# Fitting a Nanobody to a Greasy Helix and a Proline Loop

A binder for this site has to satisfy two surfaces at once. One is a helix whose exposed face mixes oily side chains with charged ones, so a greasy binder residue must bury itself without stranding a charge. The other is a short loop containing a proline, a flat, rigid shape that often suits aromatic rings.

The target is an EF-hand domain-containing protein from Rhodobacterales, and the sequence shown may be one domain of it. The binder is a nanobody, a single antibody domain that makes contact mainly through three loops, CDR1 to CDR3. Nothing here was measured in a laboratory: the structures are computed, and each effect was called from the score a structure prediction model gave the interface.

Target sequence: MSYTEADIRIEALKELDASPTGTLTTAELITLLEARLSPTGQDAEILDDRSDTYFSQKVRNLVSHKDQSTSLQTRGLAIYNGDNESWTITDKGRAEVAALT

Starting nanobody: EVQLVESGGGLVQPGGSLRLSCTTSTSLLYLLLAGWYRQAPGKQRELVASILGSGSTNYADSMKGRFTISRDNARNTVFLEMNNLTTEDTAVYYCNALLSEGGGNSRWYWGQGTQVTVSS

Computed backbone of the complex, before any changes:
């Protein structure tokens, strides 16, 4: 299954909401999303340096694109902390996840 | 039902060391993420350390250099080694784990906690 960056924003927000403190590092998000979503096809292909797949790069793109109008941070759904490379869900983000069910 | 059991807590003098253990009733092969958290009276639960299934670790800033998270897959156990303890480390320590259950499913499990008291 291939996932768009929009799909990954939603799924990452769900992982943050379910997490013990509402905070997960990018590496933790990658691990949890890979396990739950089981990406296949192009998303499972390894990038040049063999440290990332296309899927894991899309998760890292949430950080690279954090200032875009569609991002979790600009929409006020989660806050990125560069000091420890983590995302923390906001109350608005939790409300957004609740609306999806 | 998967169970997590913490052990190794107790009373220790300032400057002392303890090793906490968190033994799971299932294989750590299914581990996605494990962590140690602590909660002192009147305070919010806070992360101490976490470890991914890959072995990568993460530490709260105040714990770096004093605490070490590790695991032993053969014993289905996650450890927290705590060194140079101070009275401010007094808290109930909890382990948790996110375990894969197959079919894209996973579930968080929590232990009951173990008390660590640092006092002279």
């Amino acid at each position: 299954m291939s996932y768009t960056e929009a799909d990954i924003r939603i799924e990452a927000l769900k992982e943050l909401d379910a997490s013990p403190t509402g905070t997960l590092t990018t590496a933790e998000l990658i691990t949890l999303l890979e396990a739950r979503l089981s990406p296949t096809g192009q998303d499972a292909e390894i990038l040049d340096d063999r440290s990332d797949t296309y899927f894991s790069q899309k998760v890292r793109n949430l950080v690279s694109h954090k200032d875009q109008s569609t991002s979790l941070q600009t929409r006020g759904l989660a806050i990125y902390n560069g000091d420890n490379e983590s995302w923390t869900i906001t109350d608005k983000g939790r409300a957004e996840v609740a609306a999806l069910t | 039902e998967v169970q997590l059991v913490e052990s190794g807590g107790g009373l220790v003098q300032p400057g002392g060391s303890l090793r906490l253990s968190c033994t799971t009733s299932t294989s750590l092969l299914y581990l996605l993420l494990a962590g140690w958290y602590r909660q002192a009276p009147g305070k919010q639960r806070e992360l101490v350390a976490s470890i991914l299934g890959s072995g990568s670790t993460n530490y709260a800033d105040s714990m770096k250099g004093r605490f070490t998270i590790s695991r032993d897959n053969a014993r289905n156990t996650v450890f927290l080694e705590m060194n140079n303890l101070t009275t401010e480390d007094t808290a109930v320590y909890y382990c948790n784990a996110l375990l894969s259950e197959g079919g894209g499913n996973s579930r968080w499990y929590w232990g009951q906690g173990t008390q660590v008291t640092v006092s002279s």

Residues are numbered sequentially along each chain, not by an antibody scheme. In the starting model, the binder's Leu32 and Leu33 (CDR1), Leu52 (CDR2) and Leu98 (CDR3) covered the target helix around Ala27, Glu28, Thr31, Leu32 and Ala35. The binder's Ser50 hydrogen-bonded to the target's Glu28. Trp108 in CDR3, with Tyr37 and Trp110 of the framework, lay against the loop at the target's Pro20. Each step below was compared with the incumbent, the best design so far.

## Step 1: N58Y

Asn58 sits in CDR2, where it only grazed the target's Thr25 and Glu28. The mutation put a large aromatic ring in place of a small polar group. It was computed to be neutral, and the incumbent stayed. Tyr58 rested on the target's Ser38, but the whole binder had moved to a different pose, so the contacts do not show what the ring itself contributed.

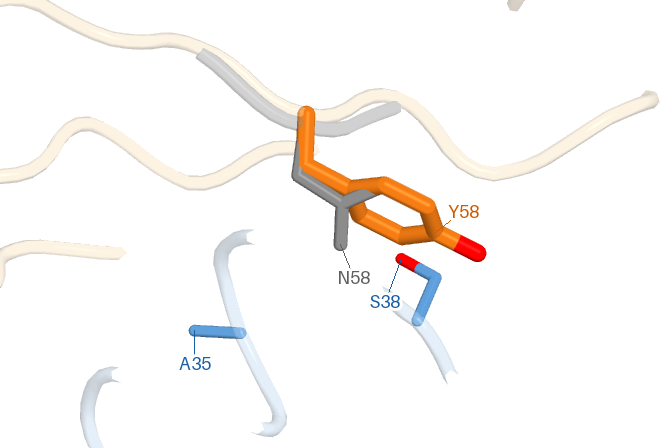
Close-up of N58Y with the target's Ala35 and Ser38 in blue, the new side chain in orange and the old one in gray, the old binder being laid onto the new pose. Dashes in these pictures mark polar contacts in a single prediction; the description keeps to bonds found in a majority of the models.

## Step 2: W108I

Trp108 in CDR3 hydrogen-bonded to the backbone of the target's Ala18 and lay against Ser19 and Pro20. Isoleucine is oily but has no ring and no polar group. Predicted binding was essentially unchanged, so the incumbent was kept. Ile108 had no lasting contact with the target, and the binder again adopted a different pose. That shift may have made up for the lost contacts, though the model does not show how.

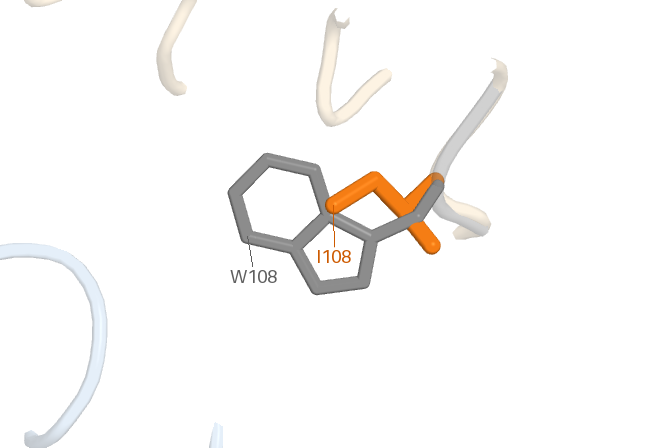
Close-up of W108I, the old binder laid onto the new pose, with no target residue near enough to be drawn.

## Step 3: S106N

Ser106, also in CDR3, had no steady contact with the target. Asparagine is longer and still polar. The mutation was predicted to improve binding by a plain margin, and it was carried forward. Asn106 now came within light reach of the target's Leu32, Ala35 and Arg36. The extra length probably helped, but contacts this thin explain the gain only in part.

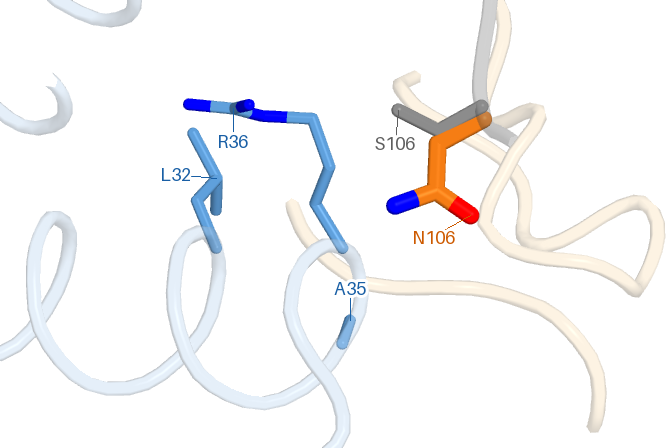
Close-up of S106N with the target's Leu32, Ala35 and Arg36.

## Step 4: L33Y

Leu33 in CDR1 was buried against the target's Glu28 and Leu32. Tyrosine kept some oily surface but added bulk and a hydroxyl. Predicted binding was far weaker, and the incumbent stayed. The model no longer placed the binder reliably, so no new contacts can be read. The larger side chain may not have fitted the space leucine had filled.

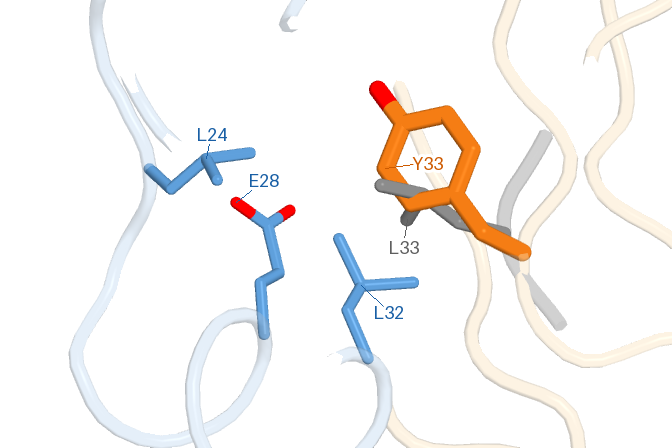
Close-up of L33Y with the target's Leu24, Glu28 and Leu32.

## Step 5: L33I

The same Leu33 was next replaced by isoleucine, which is equally oily and has the same number of atoms but branches closer to the backbone. This too was computed to be strongly unfavorable, and it was dropped. The predicted placement again became unreliable. Since oiliness hardly changed, side-chain shape is the likelier issue.

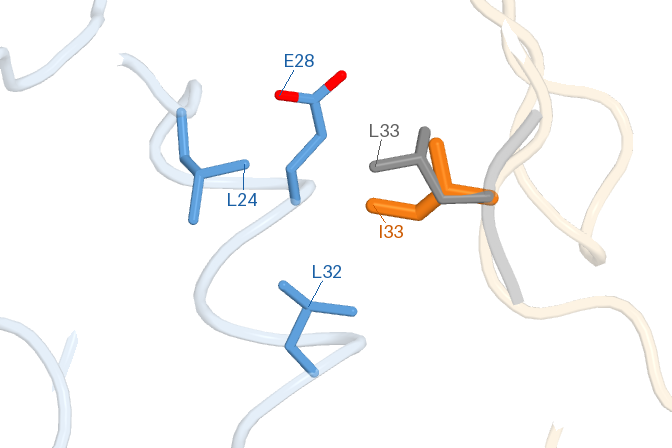
Close-up of L33I with the target's Leu24, Glu28 and Leu32.

## Step 6: L52K

Leu52 in CDR2 nestled against the target's Ala27, Glu28 and Thr31. Lysine is long and positively charged, so it might have paired with Glu28. Instead, the mutation was predicted to impair binding severely, and the incumbent stood. No trustworthy pose emerged. A likely reason is the cost of putting a charge where an oily side chain had been buried.

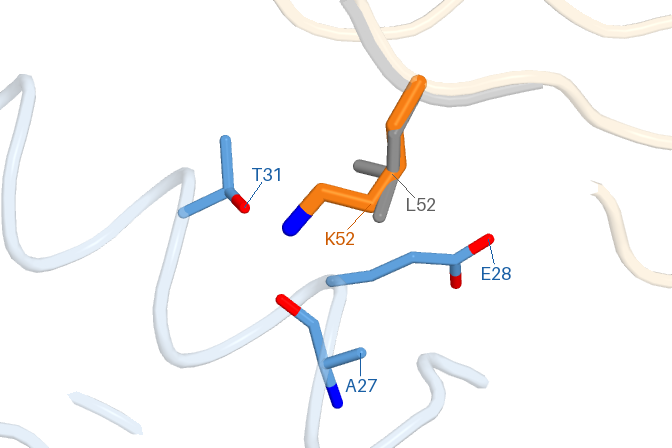
Close-up of L52K, the variant laid onto the earlier design's pose, with the target's Ala27, Glu28 and Thr31.

## Step 7: W108Y

In the incumbent carrying Asn106, Trp108 touched only the target's Pro20. Tyrosine is a smaller aromatic with a hydroxyl. Predicted binding was plainly stronger, and Y108 joined N106 in the incumbent. Tyr108 lay against Ala18 and Ser19 as well as Pro20. A smaller ring with some polarity probably suits this mixed loop better than the bulky indole.

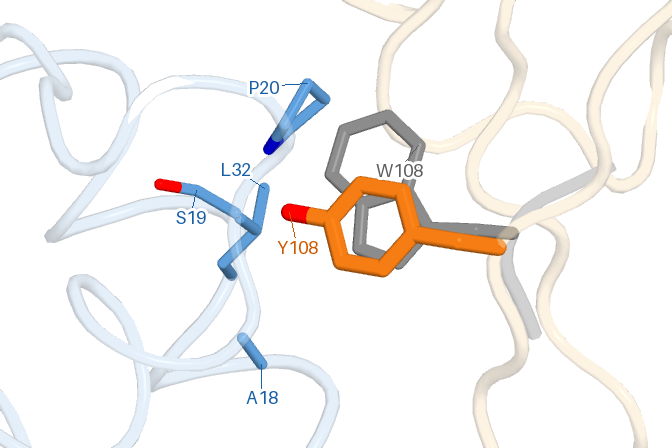
Close-up of W108Y with the target's Ala18, Ser19, Pro20 and Leu32.

## Step 8: Y30I + E101L + N106F + Y108W

Four mutations came together. Tyr30 in CDR1 and Glu101 in CDR3 had no steady contact, Asn106 lightly touched the target's Leu32, Ala35 and Arg36, and Tyr108 covered Ala18, Ser19 and Pro20. The set was computed to be unfavorable, and the incumbent was retained. Phe106 pressed on Ala35 and Arg36, while Trp108 kept only Pro20. The reduced loop contact fits the weaker prediction, but the blame cannot be divided among the four.

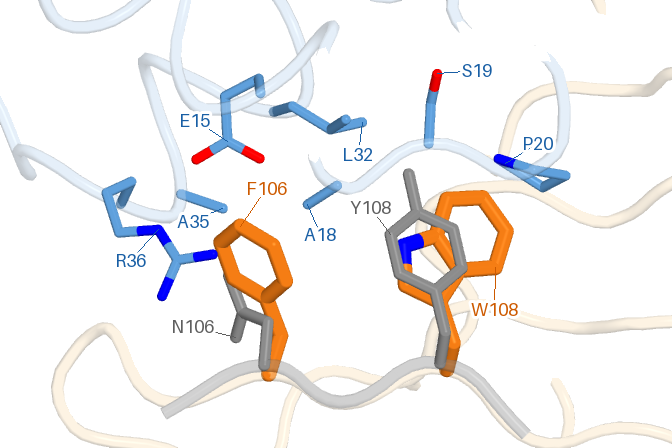
Close-up of Y108W and N106F with the target's Glu15, Ala18, Ser19, Pro20, Leu32, Ala35 and Arg36.

## Step 9: L33Y

L33Y was tried again, now beside Asn106 and Tyr108. Leu33 still packed against the target's Glu28 and Leu32. The mutation was once more predicted to impair binding greatly, so leucine remained. The model again gave no dependable placement. The two CDR3 changes had evidently not made tyrosine acceptable here, which is consistent with a problem of local space.

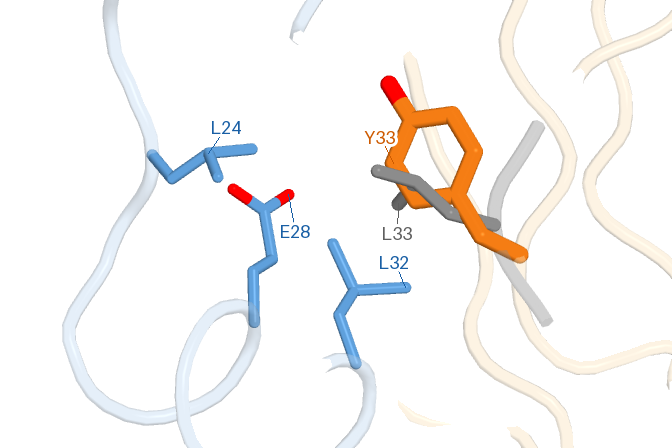
Close-up of L33Y in the updated design, with the target's Leu24, Glu28 and Leu32.

## Step 10: N58G

By this point Asn58 rested against the target's Thr25. Glycine removes the side chain altogether. Predicted binding was far weaker, and Asn58 was kept. Gly58 had no steady contact with the target. Loss of the polar side chain beside Thr25 is the simplest explanation, although glycine also makes a loop more flexible.

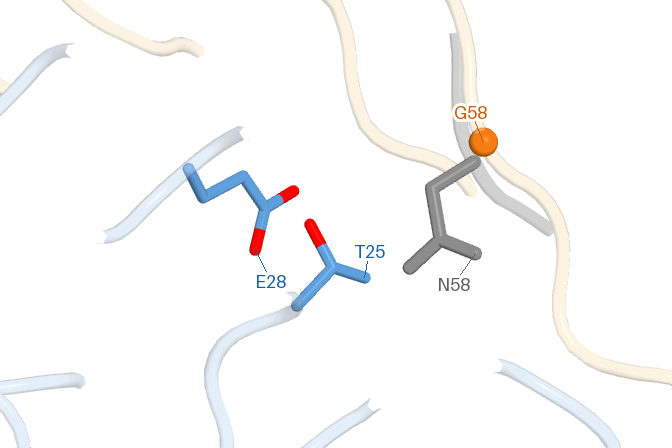
Close-up of N58G with the target's Thr25 and Glu28.

## Step 11: G104Y + N105T + N106F + Y108W

All four positions lie in CDR3. Gly104 brushed the target's Ala35 and Arg36, Asn105 touched nothing steadily, Asn106 skimmed Leu32, Ala35 and Arg36, and Tyr108 covered Ala18, Ser19 and Pro20. Together the mutations were computed to be highly unfavorable, and none was carried forward. Yet Tyr104 reached Ser38, Phe106 packed on Leu32, Ala35 and Arg36, and the binder's own Leu32 gained Thr31. Only Trp108 lost ground, keeping Pro20 alone. The contacts do not account for so large a drop.

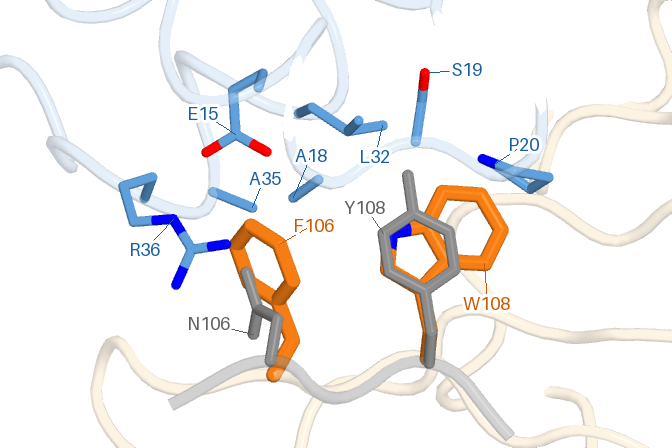
Close-up of Y108W and N106F from this set, with the target's Glu15, Ala18, Ser19, Pro20, Leu32, Ala35 and Arg36.

## Step 12: L33Y + S50T + N96T + L98V

This set spanned all three CDRs. Leu33 packed on the target's Glu28 and Leu32, Ser50 hydrogen-bonded to Glu28, Asn96 grazed Pro20, and Leu98 packed on Leu32. The combination was predicted to improve binding plainly, and all four mutations entered the incumbent. Each new residue kept its predecessor's contacts. Elsewhere, the binder's Leu32 gained Thr31, and Asn106 gained hydrogen bonds to Glu15 and to the backbone of the target's Leu32. Tyr33 had fared badly alone, so its companions probably mattered; the smaller Val98 may have freed space, but no variant isolates that.

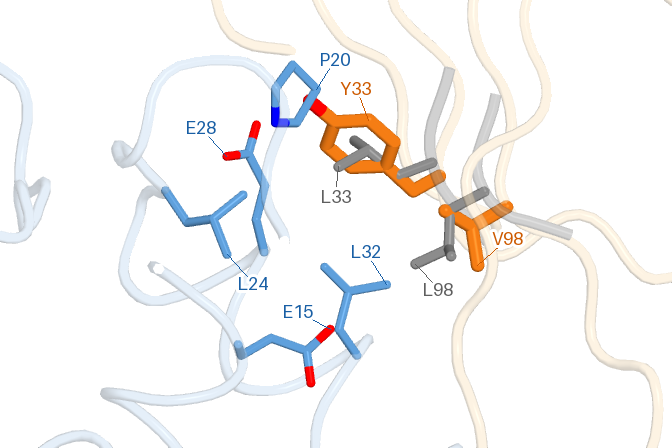
Close-up of L33Y and L98V with the target's Glu15, Pro20, Leu24, Glu28 and Leu32.

## Step 13: L32M + L52Y + G104T + Y108F

The binder's Leu32 packed on the target's Thr31 and Ala35, Leu52 on Ala27, Glu28 and Thr31, and Tyr108 on Ser19 and Pro20, while Gly104 just reached Arg36. With all four replaced, predicted binding was far weaker, and the incumbent was unchanged. No pose was reliable enough to show new contacts. Several established contacts were disturbed at once, so this step alone cannot say which change did the damage.

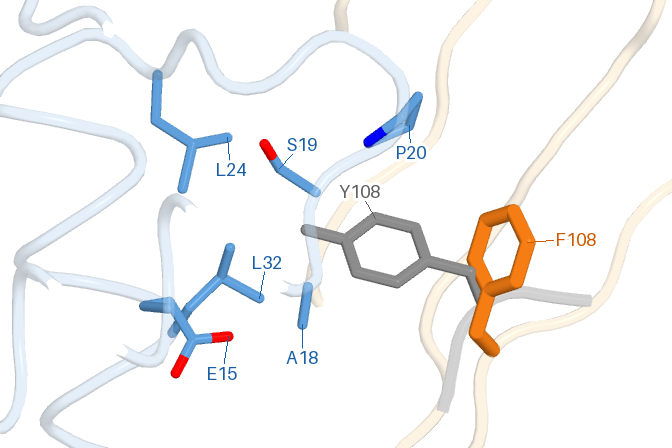
Close-up of Y108F, the variant laid onto the earlier design's pose, with the target's Glu15, Ala18, Ser19, Pro20, Leu24 and Leu32.

## Step 14: G104D

Gly104 in CDR3 lightly touched the target's Arg36. Aspartate brought a negative charge toward that positive one. The mutation was computed to make no real difference, and glycine stayed. Asp104 met Arg36 no more firmly than glycine had, so the opposite charges probably never formed a useful pair.

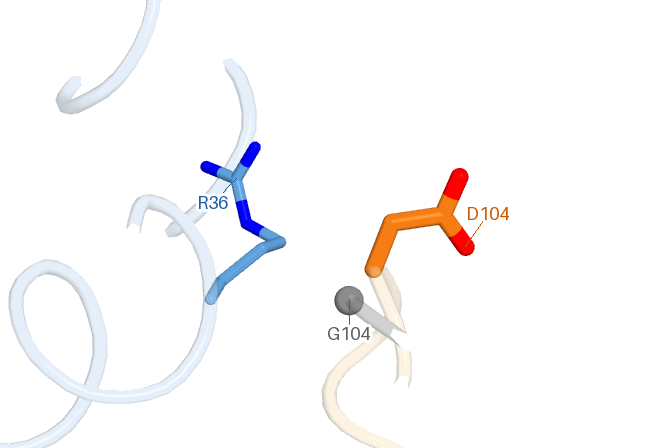
Close-up of G104D with the target's Arg36.

## Step 15: N58D

Asn58 still packed on the target's Thr25. Aspartate is nearly the same size but negatively charged. It was predicted to impair binding heavily, and asparagine was kept. The placement was no longer dependable. With size almost constant, charge is the likely culprit, perhaps through repulsion from the nearby Glu28.

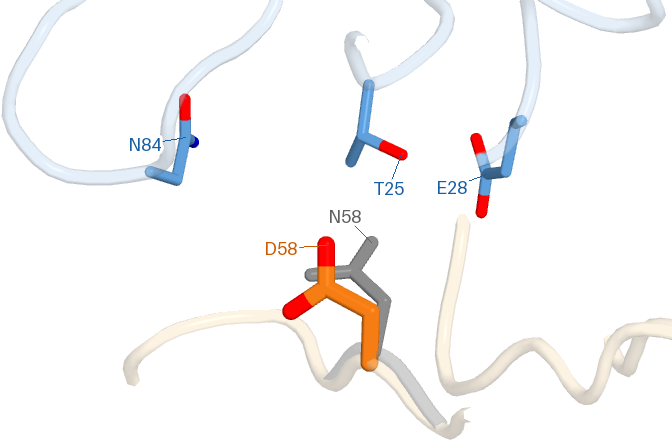
Close-up of N58D, the variant laid onto the earlier design's pose, with the target's Thr25, Glu28 and Asn84.

## Step 16: N58G + G104A + N106R + Y108T

Asn58 packed on the target's Thr25, and Gly104 skimmed Arg36. Asn106 packed on Leu32 and hydrogen-bonded to its backbone and to Glu15, while Tyr108 packed on Ser19 and Pro20. The set was computed to be very unfavorable and was not adopted. The model offered no pose worth interpreting. N58G had already been harmful alone in an earlier incumbent, and may have contributed here; the other shares are unknown.

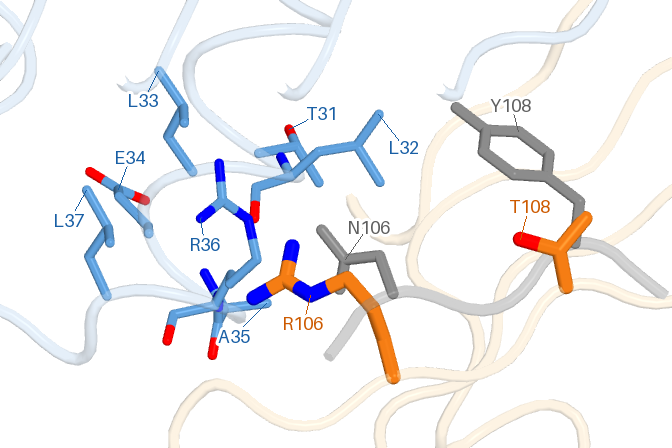
Close-up of N106R and Y108T, the variant laid onto the earlier design's pose, with the target's Thr31, Leu32, Leu33, Glu34, Ala35, Arg36 and Leu37.

## Step 17: L52Y

Leu52 was then changed alone, from its place against the target's Ala27, Glu28 and Thr31. Predicted binding was again far weaker, and leucine stayed. No reliable pose was found. Tyrosine's bulk probably did not suit this spot. The result also shows that L52Y could by itself have caused a large loss in step 13.

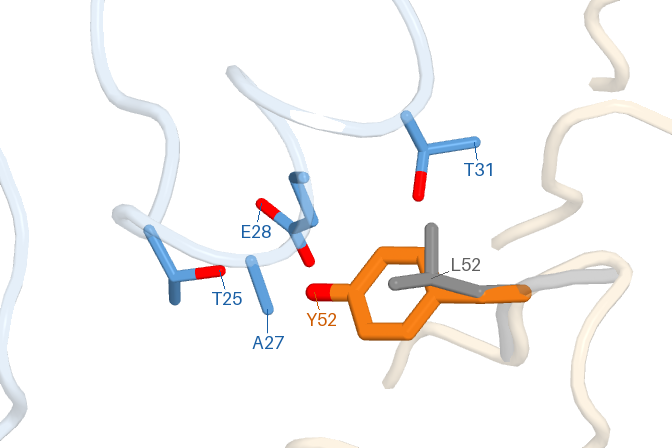
Close-up of L52Y, the variant laid onto the earlier design's pose, with the target's Thr25, Ala27, Glu28 and Thr31.

## The best design

The incumbent after step 12 was never displaced. It carries L33Y + S50T + N96T + L98V + S106N + W108Y, its interface is modelled with confidence, and its predicted binding is far stronger than the starting design's.

Final nanobody: EVQLVESGGGLVQPGGSLRLSCTTSTSLLYLLYAGWYRQAPGKQRELVATILGSGSTNYADSMKGRFTISRDNARNTVFLEMNNLTTEDTAVYYCTAVLSEGGGNNRYYWGQGTQVTVSS

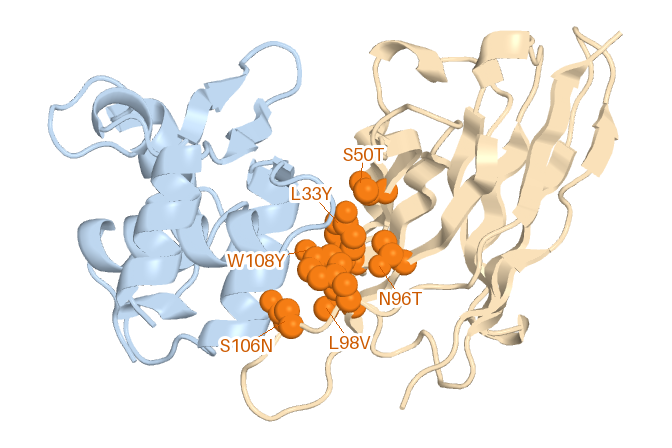
The whole final complex, with the target in pale blue, the binder in pale orange and the side chains that differ from the start as orange spheres.

## What this target wants from a binder

The predictions favor an oily CDR1 and CDR2 surface against the target's helix. Leu52 is the clearest anchor: both a charged and a larger aromatic replacement were heavily penalized. Position 33 depends on its surroundings. Leucine served the early designs, isoleucine did not, and tyrosine was favored only alongside S50T, N96T and L98V.

Around that core, small polar groups do the work. At position 50, serine and threonine both hydrogen-bonded to the target's Glu28. Position 58 favors asparagine beside Thr25; removing the side chain or adding a negative charge was costly, while tyrosine was neutral only in a shifted pose. Asparagine is also favored at position 106, whereas phenylalanine and arginine appeared only in sets that lost ground, so the case against them is weaker.

At the proline loop, the predictions favor tyrosine at position 108 over tryptophan. Phenylalanine and threonine there were tried only within unfavorable sets. Position 104 offers little: aspartate changed nothing, and larger residues were never tested alone. The main things to avoid are charge or extra bulk at position 52, lost or negatively charged side chains at position 58, and a lone tyrosine at position 33 without its companions.